# Substitutions in an antibody Fv modelled against a FeoA-like protein

The starting design was an antibody Fv, with heavy (HC) and light (LC) variable domains, directed at a ferrous iron transporter FeoA-like domain-containing protein. All structures and binding effects were computed by a model, and none was measured.

Target sequence: MSGPHEKKGTKMEQGQTMTLRDVPVGERARVKKLSGEGAVKRHIMDMGITKGVEVFVRKVAPLGDPLEVTVRGYELSLRKSEAENVLVERIA

Starting design: VH: QVQLQESGAGLVKPSETLSLTCGVAGGSVGSGVWSWIRQPPGKGLEWIGEINANLGTNYNPSLKSRVTISVDTSKSQFSLKLSSVTAADTAVYYCARLTGDEIEVPVIVYWGQGTLVTVSS VL: DIQMTQSPSILSASVGDRVTITCRASQSVNSLLAWYQQKPGKAPTLVIYDASTLASGVPSRFSGTESGTEFTLTISSLQPDDFATYYCQQYYSSSFTFGQGTKLEIK

Numbering was sequential along each chain. In the starting pose, the HC loops lay against a target helix: CDR-H1 and CDR-H2 met D46 and M47, while CDR-H3 reached K41 and M45. HC E50 engaged target R72 and Y74, and the LC contacted target R30, K51, G52 and R72. Each variant was made from and compared with the best design so far, called the reference.

## CDR-H3, CDR-H2 and their neighbours

The first variant changed T to G at position 99 and G to D at position 100 of the HC. T99 had rested against target M45, which G100 only grazed. The prediction put this variant level with the reference, and it was not kept. G99 made no stable contact, D100 stayed marginal, and HC E104 stopped packing against target K41. The lost packing appeared to matter little.

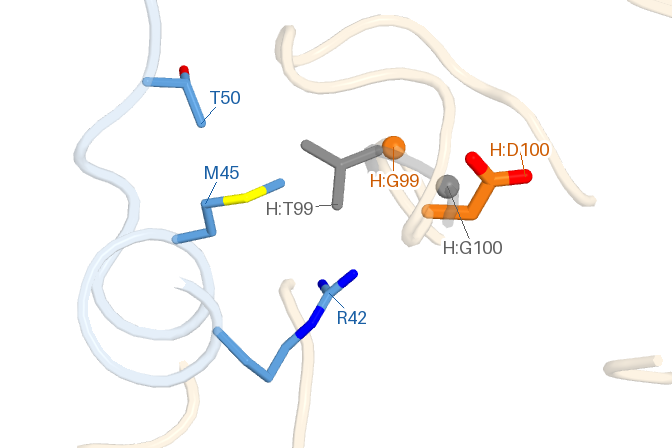
HC T to G at position 99 and G to D at position 100, with old side chains in gray, new ones in orange, and target R42, M45 and T50 in blue. Only one of the repeated predictions is pictured each time, with dashes for its possible hydrogen bonds; the text counts only contacts that most of the models share.

In CDR-H2, A to G at position 53 was paired with N to I at position 54. HC A53 had lain against target D46, sharing a backbone hydrogen bond with it, and HC N54 had contacted target M47. The pair underperformed in silico. Neither new residue held a contact, and hydrogen bonds from HC S31, G32 and N58 disappeared. The loop had probably shifted, though neither substitution could be singled out.

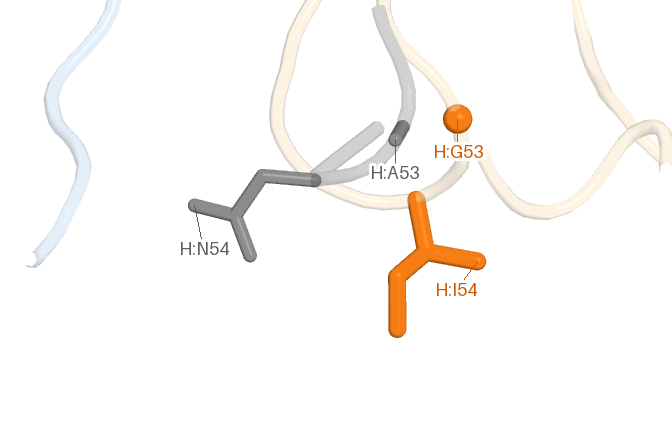
HC A to G at position 53 and N to I at position 54, with the old binder overlaid on the new pose and no target residue near enough to draw.

Another variant combined I to F at position 103 of the HC with F to G at position 96 of the LC. I103 had scarcely reached target M45, whereas F96 had pressed against target R72. This design came out far behind in the prediction. F103 remained peripheral and G96 lost the contact. HC D101 gained a salt bridge to target R42, but HC S31 lost its bond to target D46. Removing the aromatic support for the arginine was a plausible cause, although it was not tested alone.

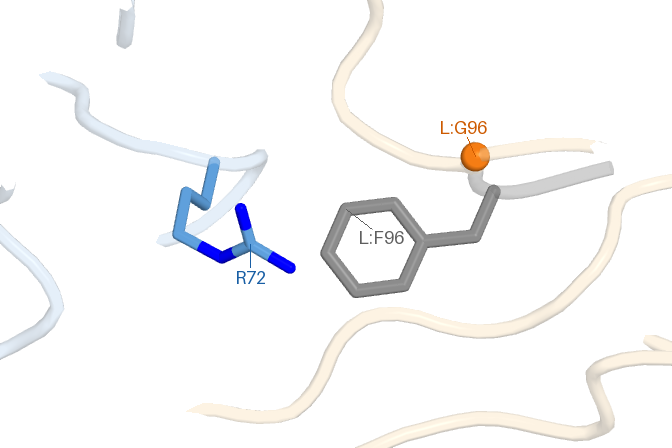
LC F to G at position 96, beside target R72.

The HC next received G to V at position 32 and V to Q at position 105. The G32 backbone had hydrogen-bonded to target D46, and V105 had leaned on target K51. In silico, the variant underperformed. V32 only brushed D46, while Q105 still contacted K51. HC P106 gained packing against target T50, but the HC S31 bond to D46 and the LC D50 salt bridge to K51 were lost. These polar losses may have outweighed the added packing.

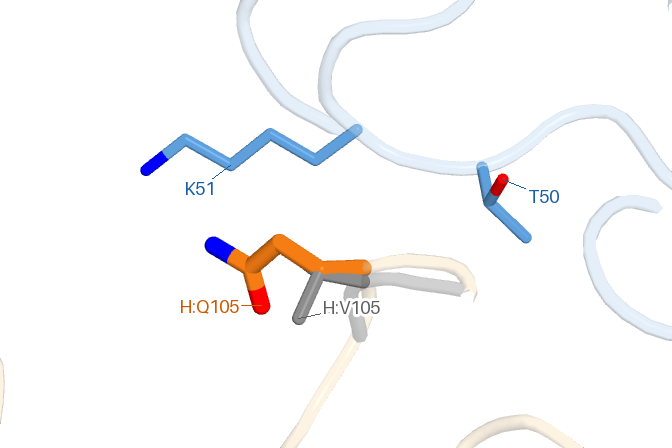
HC V to Q at position 105, with target T50 and K51.

## Acidic side chains facing target R72 and K41

HC E50 had formed a salt bridge with target R72 and had both hydrogen-bonded to and packed against target Y74. Substituting E to D at position 50 left the prediction essentially unchanged, so the reference stood. The shorter acid kept both polar interactions but gave up the Y74 packing, and HC N58 no longer lay against R72. The carboxylate seemed more important than the length of its side chain.

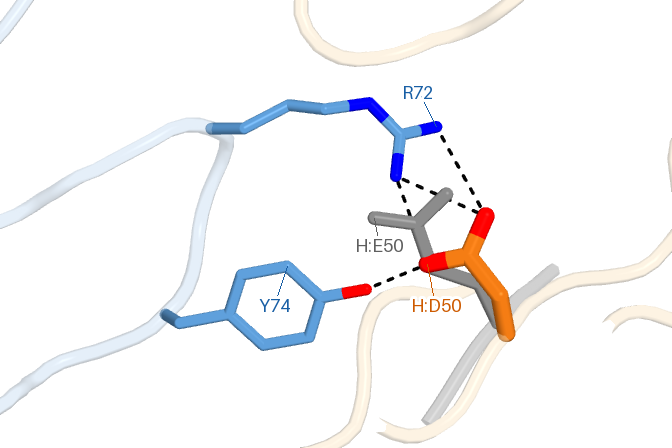
HC E to D at position 50, with target R72 and Y74.

E to W at position 50 was then combined with E to T at position 104, both in the HC. E50 had engaged target R72 and Y74. E104 had made a salt bridge to target K41, packed against K41 and M45, and shared a backbone hydrogen bond with K51. The variant underperformed by a wide margin in silico. No reliable pose emerged, so its contacts could not be read. Losing two acids that faced basic residues, or crowding by tryptophan, could have been responsible.

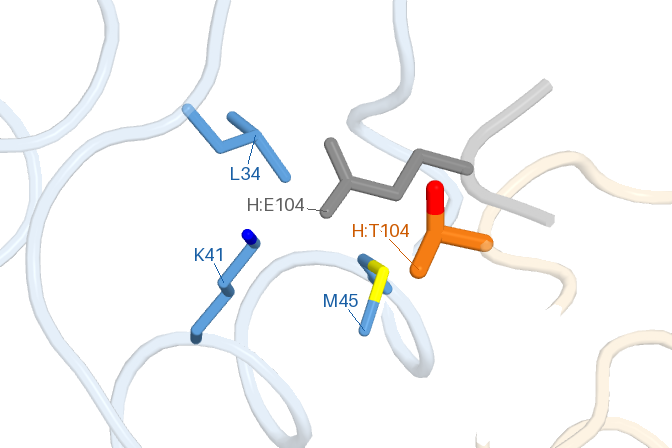
HC E to T at position 104, with target L34, K41 and M45.

A single substitution, E to I at position 104, replaced the same HC glutamate that had paired with target K41. It came out behind in the prediction. Isoleucine packed against target M45 and K51 and preserved the backbone bond, but the salt bridge was gone, as was the HC S31 bond to target D46. Hydrophobic contact apparently could not replace charge pairing here.

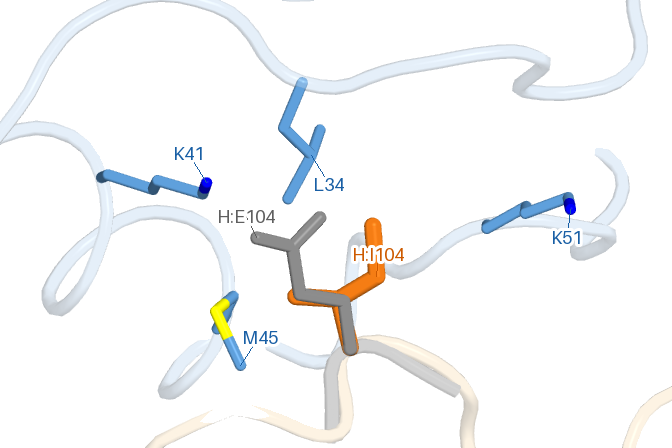
HC E to I at position 104, among target L34, K41, M45 and K51.

## The CDR-H2 turn at target D46 and M47

HC N54, which had rested on target M47, was next changed alone, N to K at position 54. The prediction placed this variant far behind the reference. Lysine found no stable partner, and HC S31, G32 and N52 lost their hydrogen bonds to the target helix, although HC L55 gained contact with target Y74. A long, charged side chain was probably ill suited to the nonpolar surface around M47.

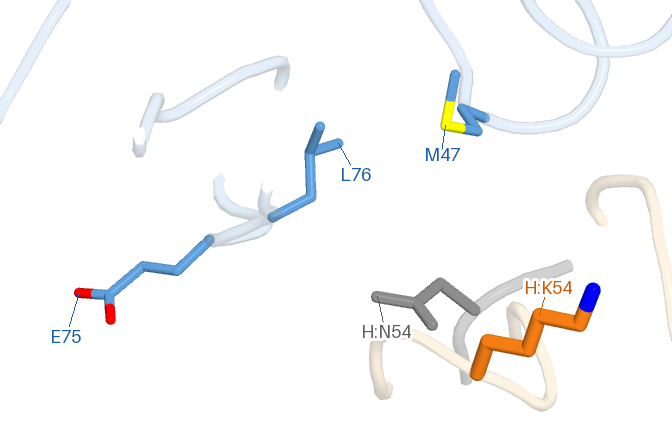
HC N to K at position 54, with target M47, E75 and L76.

The substitution A to V at position 53 enlarged the HC residue that had sat against target D46 and bonded to its backbone. This design underperformed in silico. V53 held no contact, HC N52 moved its hydrogen bond from the backbone of target M47 to that of D46, and HC L55 settled against target M47 and Y74. The rearrangement suggested that a branched side chain did not fit the original seating of the loop.

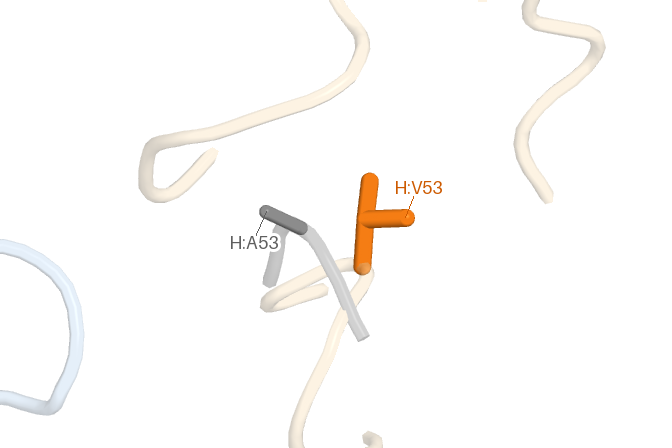
HC A to V at position 53, with the old binder superimposed on the new pose and no target residue within drawing range.

## The LC side of the interface

In CDR-L1, L to Q at position 32 altered a residue that had packed against target G52. The variant came out ahead in the prediction and became the reference. LC Q32 kept that packing and added a hydrogen bond to the G52 backbone. Glycine leaves its main chain accessible to an amide, and the new bond likely outweighed the loss of the LC D50 salt bridge to target K51 and of HC N58 packing against target R72.

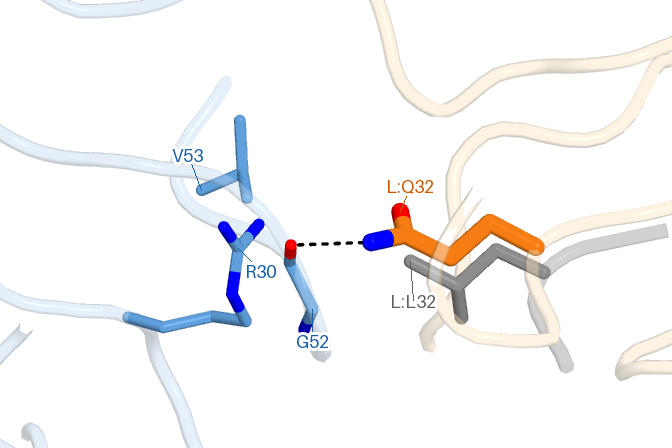
LC L to Q at position 32, with target R30, G52 and V53.

With LC Q32 in place, Y to W at position 92 replaced an LC tyrosine that had both hydrogen-bonded to and lain against target R30. Tryptophan underperformed in silico. It retained the packing without the hydrogen bond, and HC E50 lost its bond to target Y74. The tyrosine hydroxyl may have offered something that a larger ring could not.

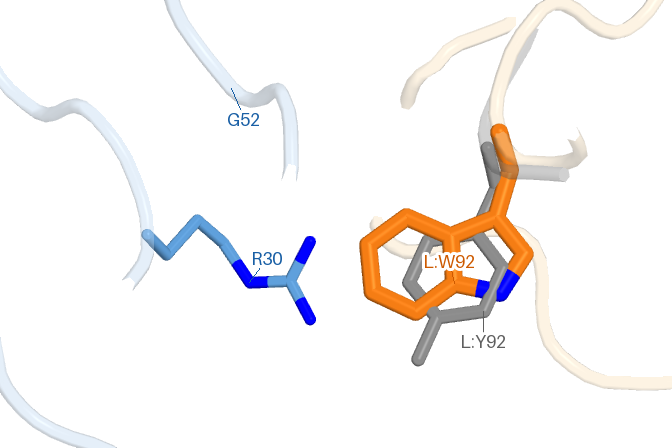
LC Y to W at position 92, with target R30 and G52.

The adjacent LC tyrosine, which had only skimmed target R72, underwent the same exchange, Y to W at position 91. Variant and reference performed about equally in silico, and tyrosine was retained. W91 made only glancing contact with target K51 and R72. New packing of HC N58 against target R72 and HC P106 against target V53 brought no evident benefit.

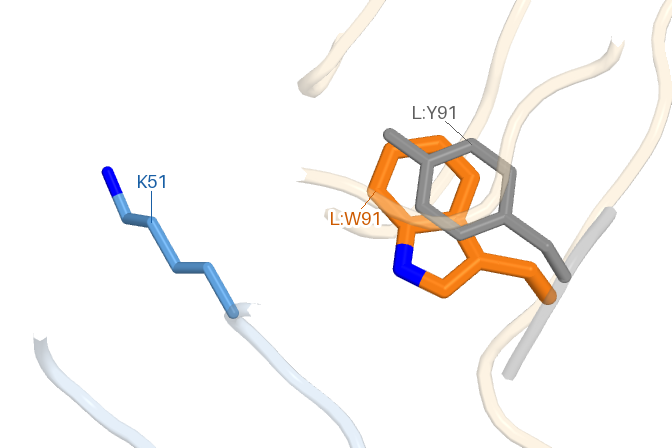
LC Y to W at position 91, near target K51.

## HC loops around target D46 and Y74

In CDR-H1, V to I at position 33 lengthened a side chain that lay against target D46 in the reference. The variant outperformed that reference in silico and was carried forward. HC I33 kept the contact, while HC T99 and the backbone of HC G100 gained hydrogen bonds to target R42. The benefit may have been indirect, with the extra bulk helping to position CDR-H3 against the helix.

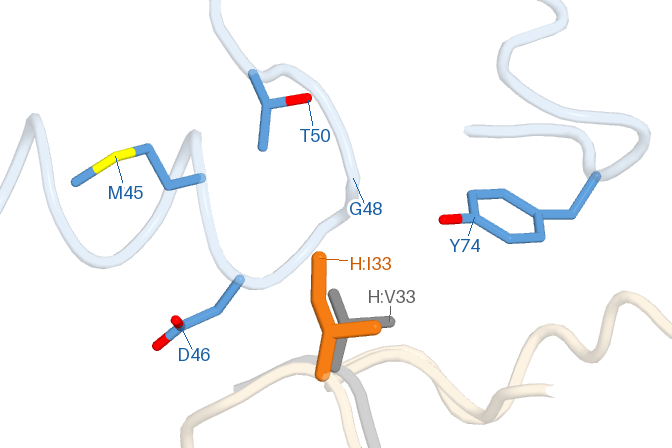
HC V to I at position 33, with target M45, D46, G48, T50 and Y74.

On this background, HC E to D at position 50 was combined with HC D to L at position 101. E50 had held its polar links to target R72 and Y74, and D101 had hardly reached target R42. The prediction showed no clear change, and neither substitution was adopted. D50 again preserved both links, and L101 remained marginal. HC R97 gained a salt bridge to target D46 while HC E104 lost packing against target K41, changes that may have offset each other.

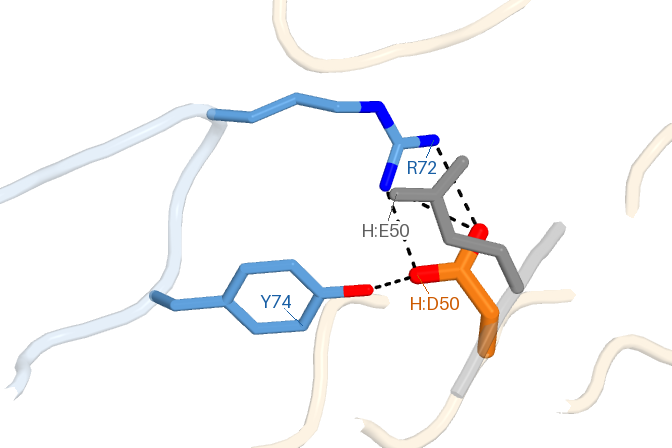
HC E to D at position 50, facing target R72 and Y74.

CDR-H2 then received N to V at position 54 and G to L at position 56. In the reference, HC N54 had only brushed target L76, and HC G56 had just reached target Y74. This pair came out ahead in the prediction and entered the reference. V54 packed against target M47, and L56 against Y74 and L76. Covering this hydrophobic patch with aliphatic side chains probably explained the gain, though the share of each substitution was unknown.

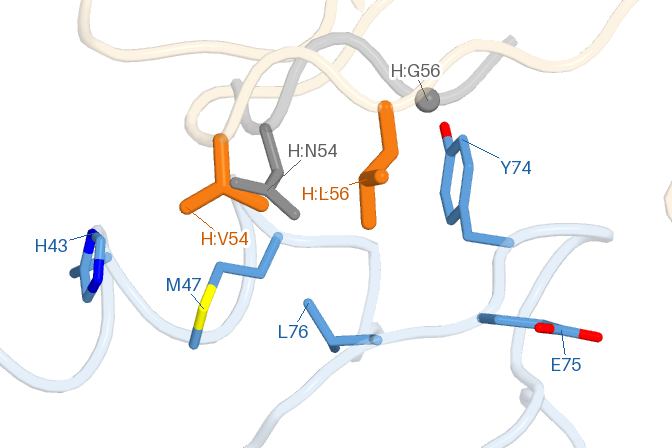
HC N to V at position 54 and G to L at position 56, with target H43, M47, Y74, E75 and L76.

HC A53 still sat against target D46, bonded backbone to backbone, when A to Y at position 53 was introduced. The result fell behind in the prediction. Tyrosine kept the backbone bond and spread across target H43, D46 and M47, so the contacts did not explain the decline. Together with the valine variant, it suggested that added bulk was poorly tolerated here.

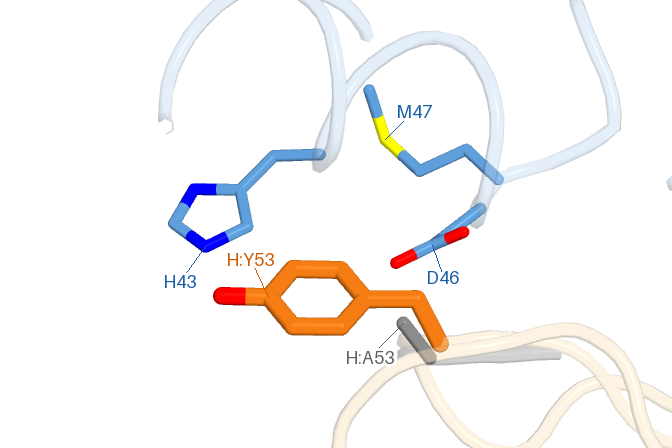
HC A to Y at position 53, with target H43, D46 and M47.

Further along the loop, T to K at position 57 changed an HC residue that had made only slight contact with target Y74. It performed on a par with the reference in silico and was not kept. Lysine likewise only grazed Y74, consistent with a position at the margin of the interface.

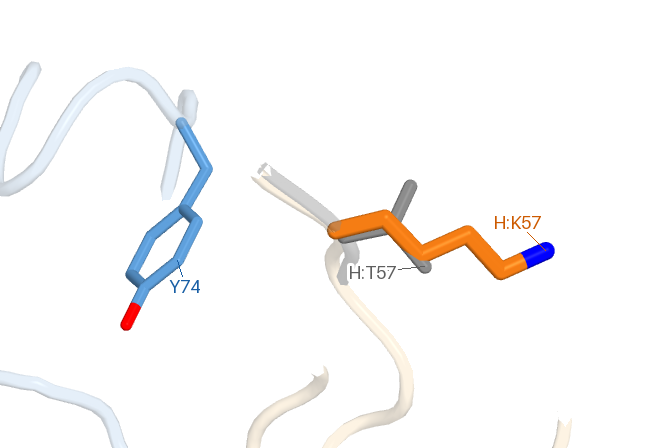
HC T to K at position 57, near target Y74.

## The interface as a whole

The best design carried L to Q at position 32 of the LC, together with V to I at position 33, N to V at position 54 and G to L at position 56 of the HC. It far outperformed the starting design in silico, and its interface was predicted with confidence.

Final design: VH: QVQLQESGAGLVKPSETLSLTCGVAGGSVGSGIWSWIRQPPGKGLEWIGEINAVLLTNYNPSLKSRVTISVDTSKSQFSLKLSSVTAADTAVYYCARLTGDEIEVPVIVYWGQGTLVTVSS VL: DIQMTQSPSILSASVGDRVTITCRASQSVNSQLAWYQQKPGKAPTLVIYDASTLASGVPSRFSGTESGTEFTLTISSLQPDDFATYYCQQYYSSSFTFGQGTKLEIK

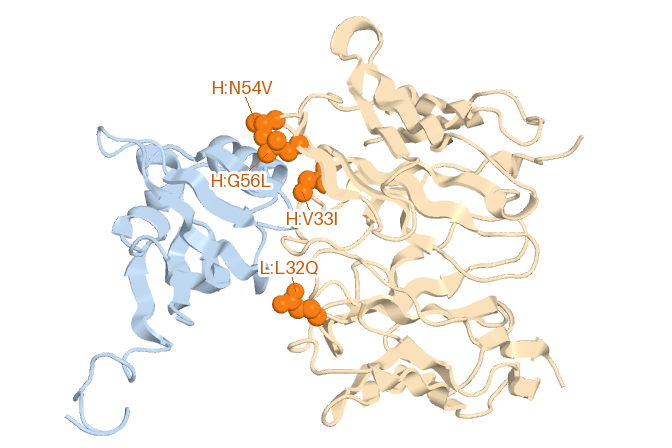
The final complex, with the target in pale blue, the binder in pale orange and the side chains that differ from the start as orange spheres.

The predictions favored a binder seated closely on target D46 and M47 through hydrogen bonds from HC S31, G32, N52 and A53, with a small alanine at position 53 and isoleucine at position 33. They favored aliphatic residues at HC positions 54 and 56, tested as a pair, over target M47, Y74 and L76. Acids suited the basic target residues: glutamate or aspartate at HC position 50 for R72, and glutamate at HC position 104 for K41. On the LC, the preferred residues were glutamine at position 32 for the target G52 backbone, probably an aromatic ring at position 96 for target R72, and tyrosine over tryptophan at position 92, although its contact with target R30 was not seen in the final model.

The changes to avoid, on this computed evidence, were larger side chains at HC position 53, lysine at HC position 54 and loss of the acid at HC position 104. Variants that lost the CDR-H1 hydrogen bonds to target D46 consistently came out behind, even when they gained contacts elsewhere.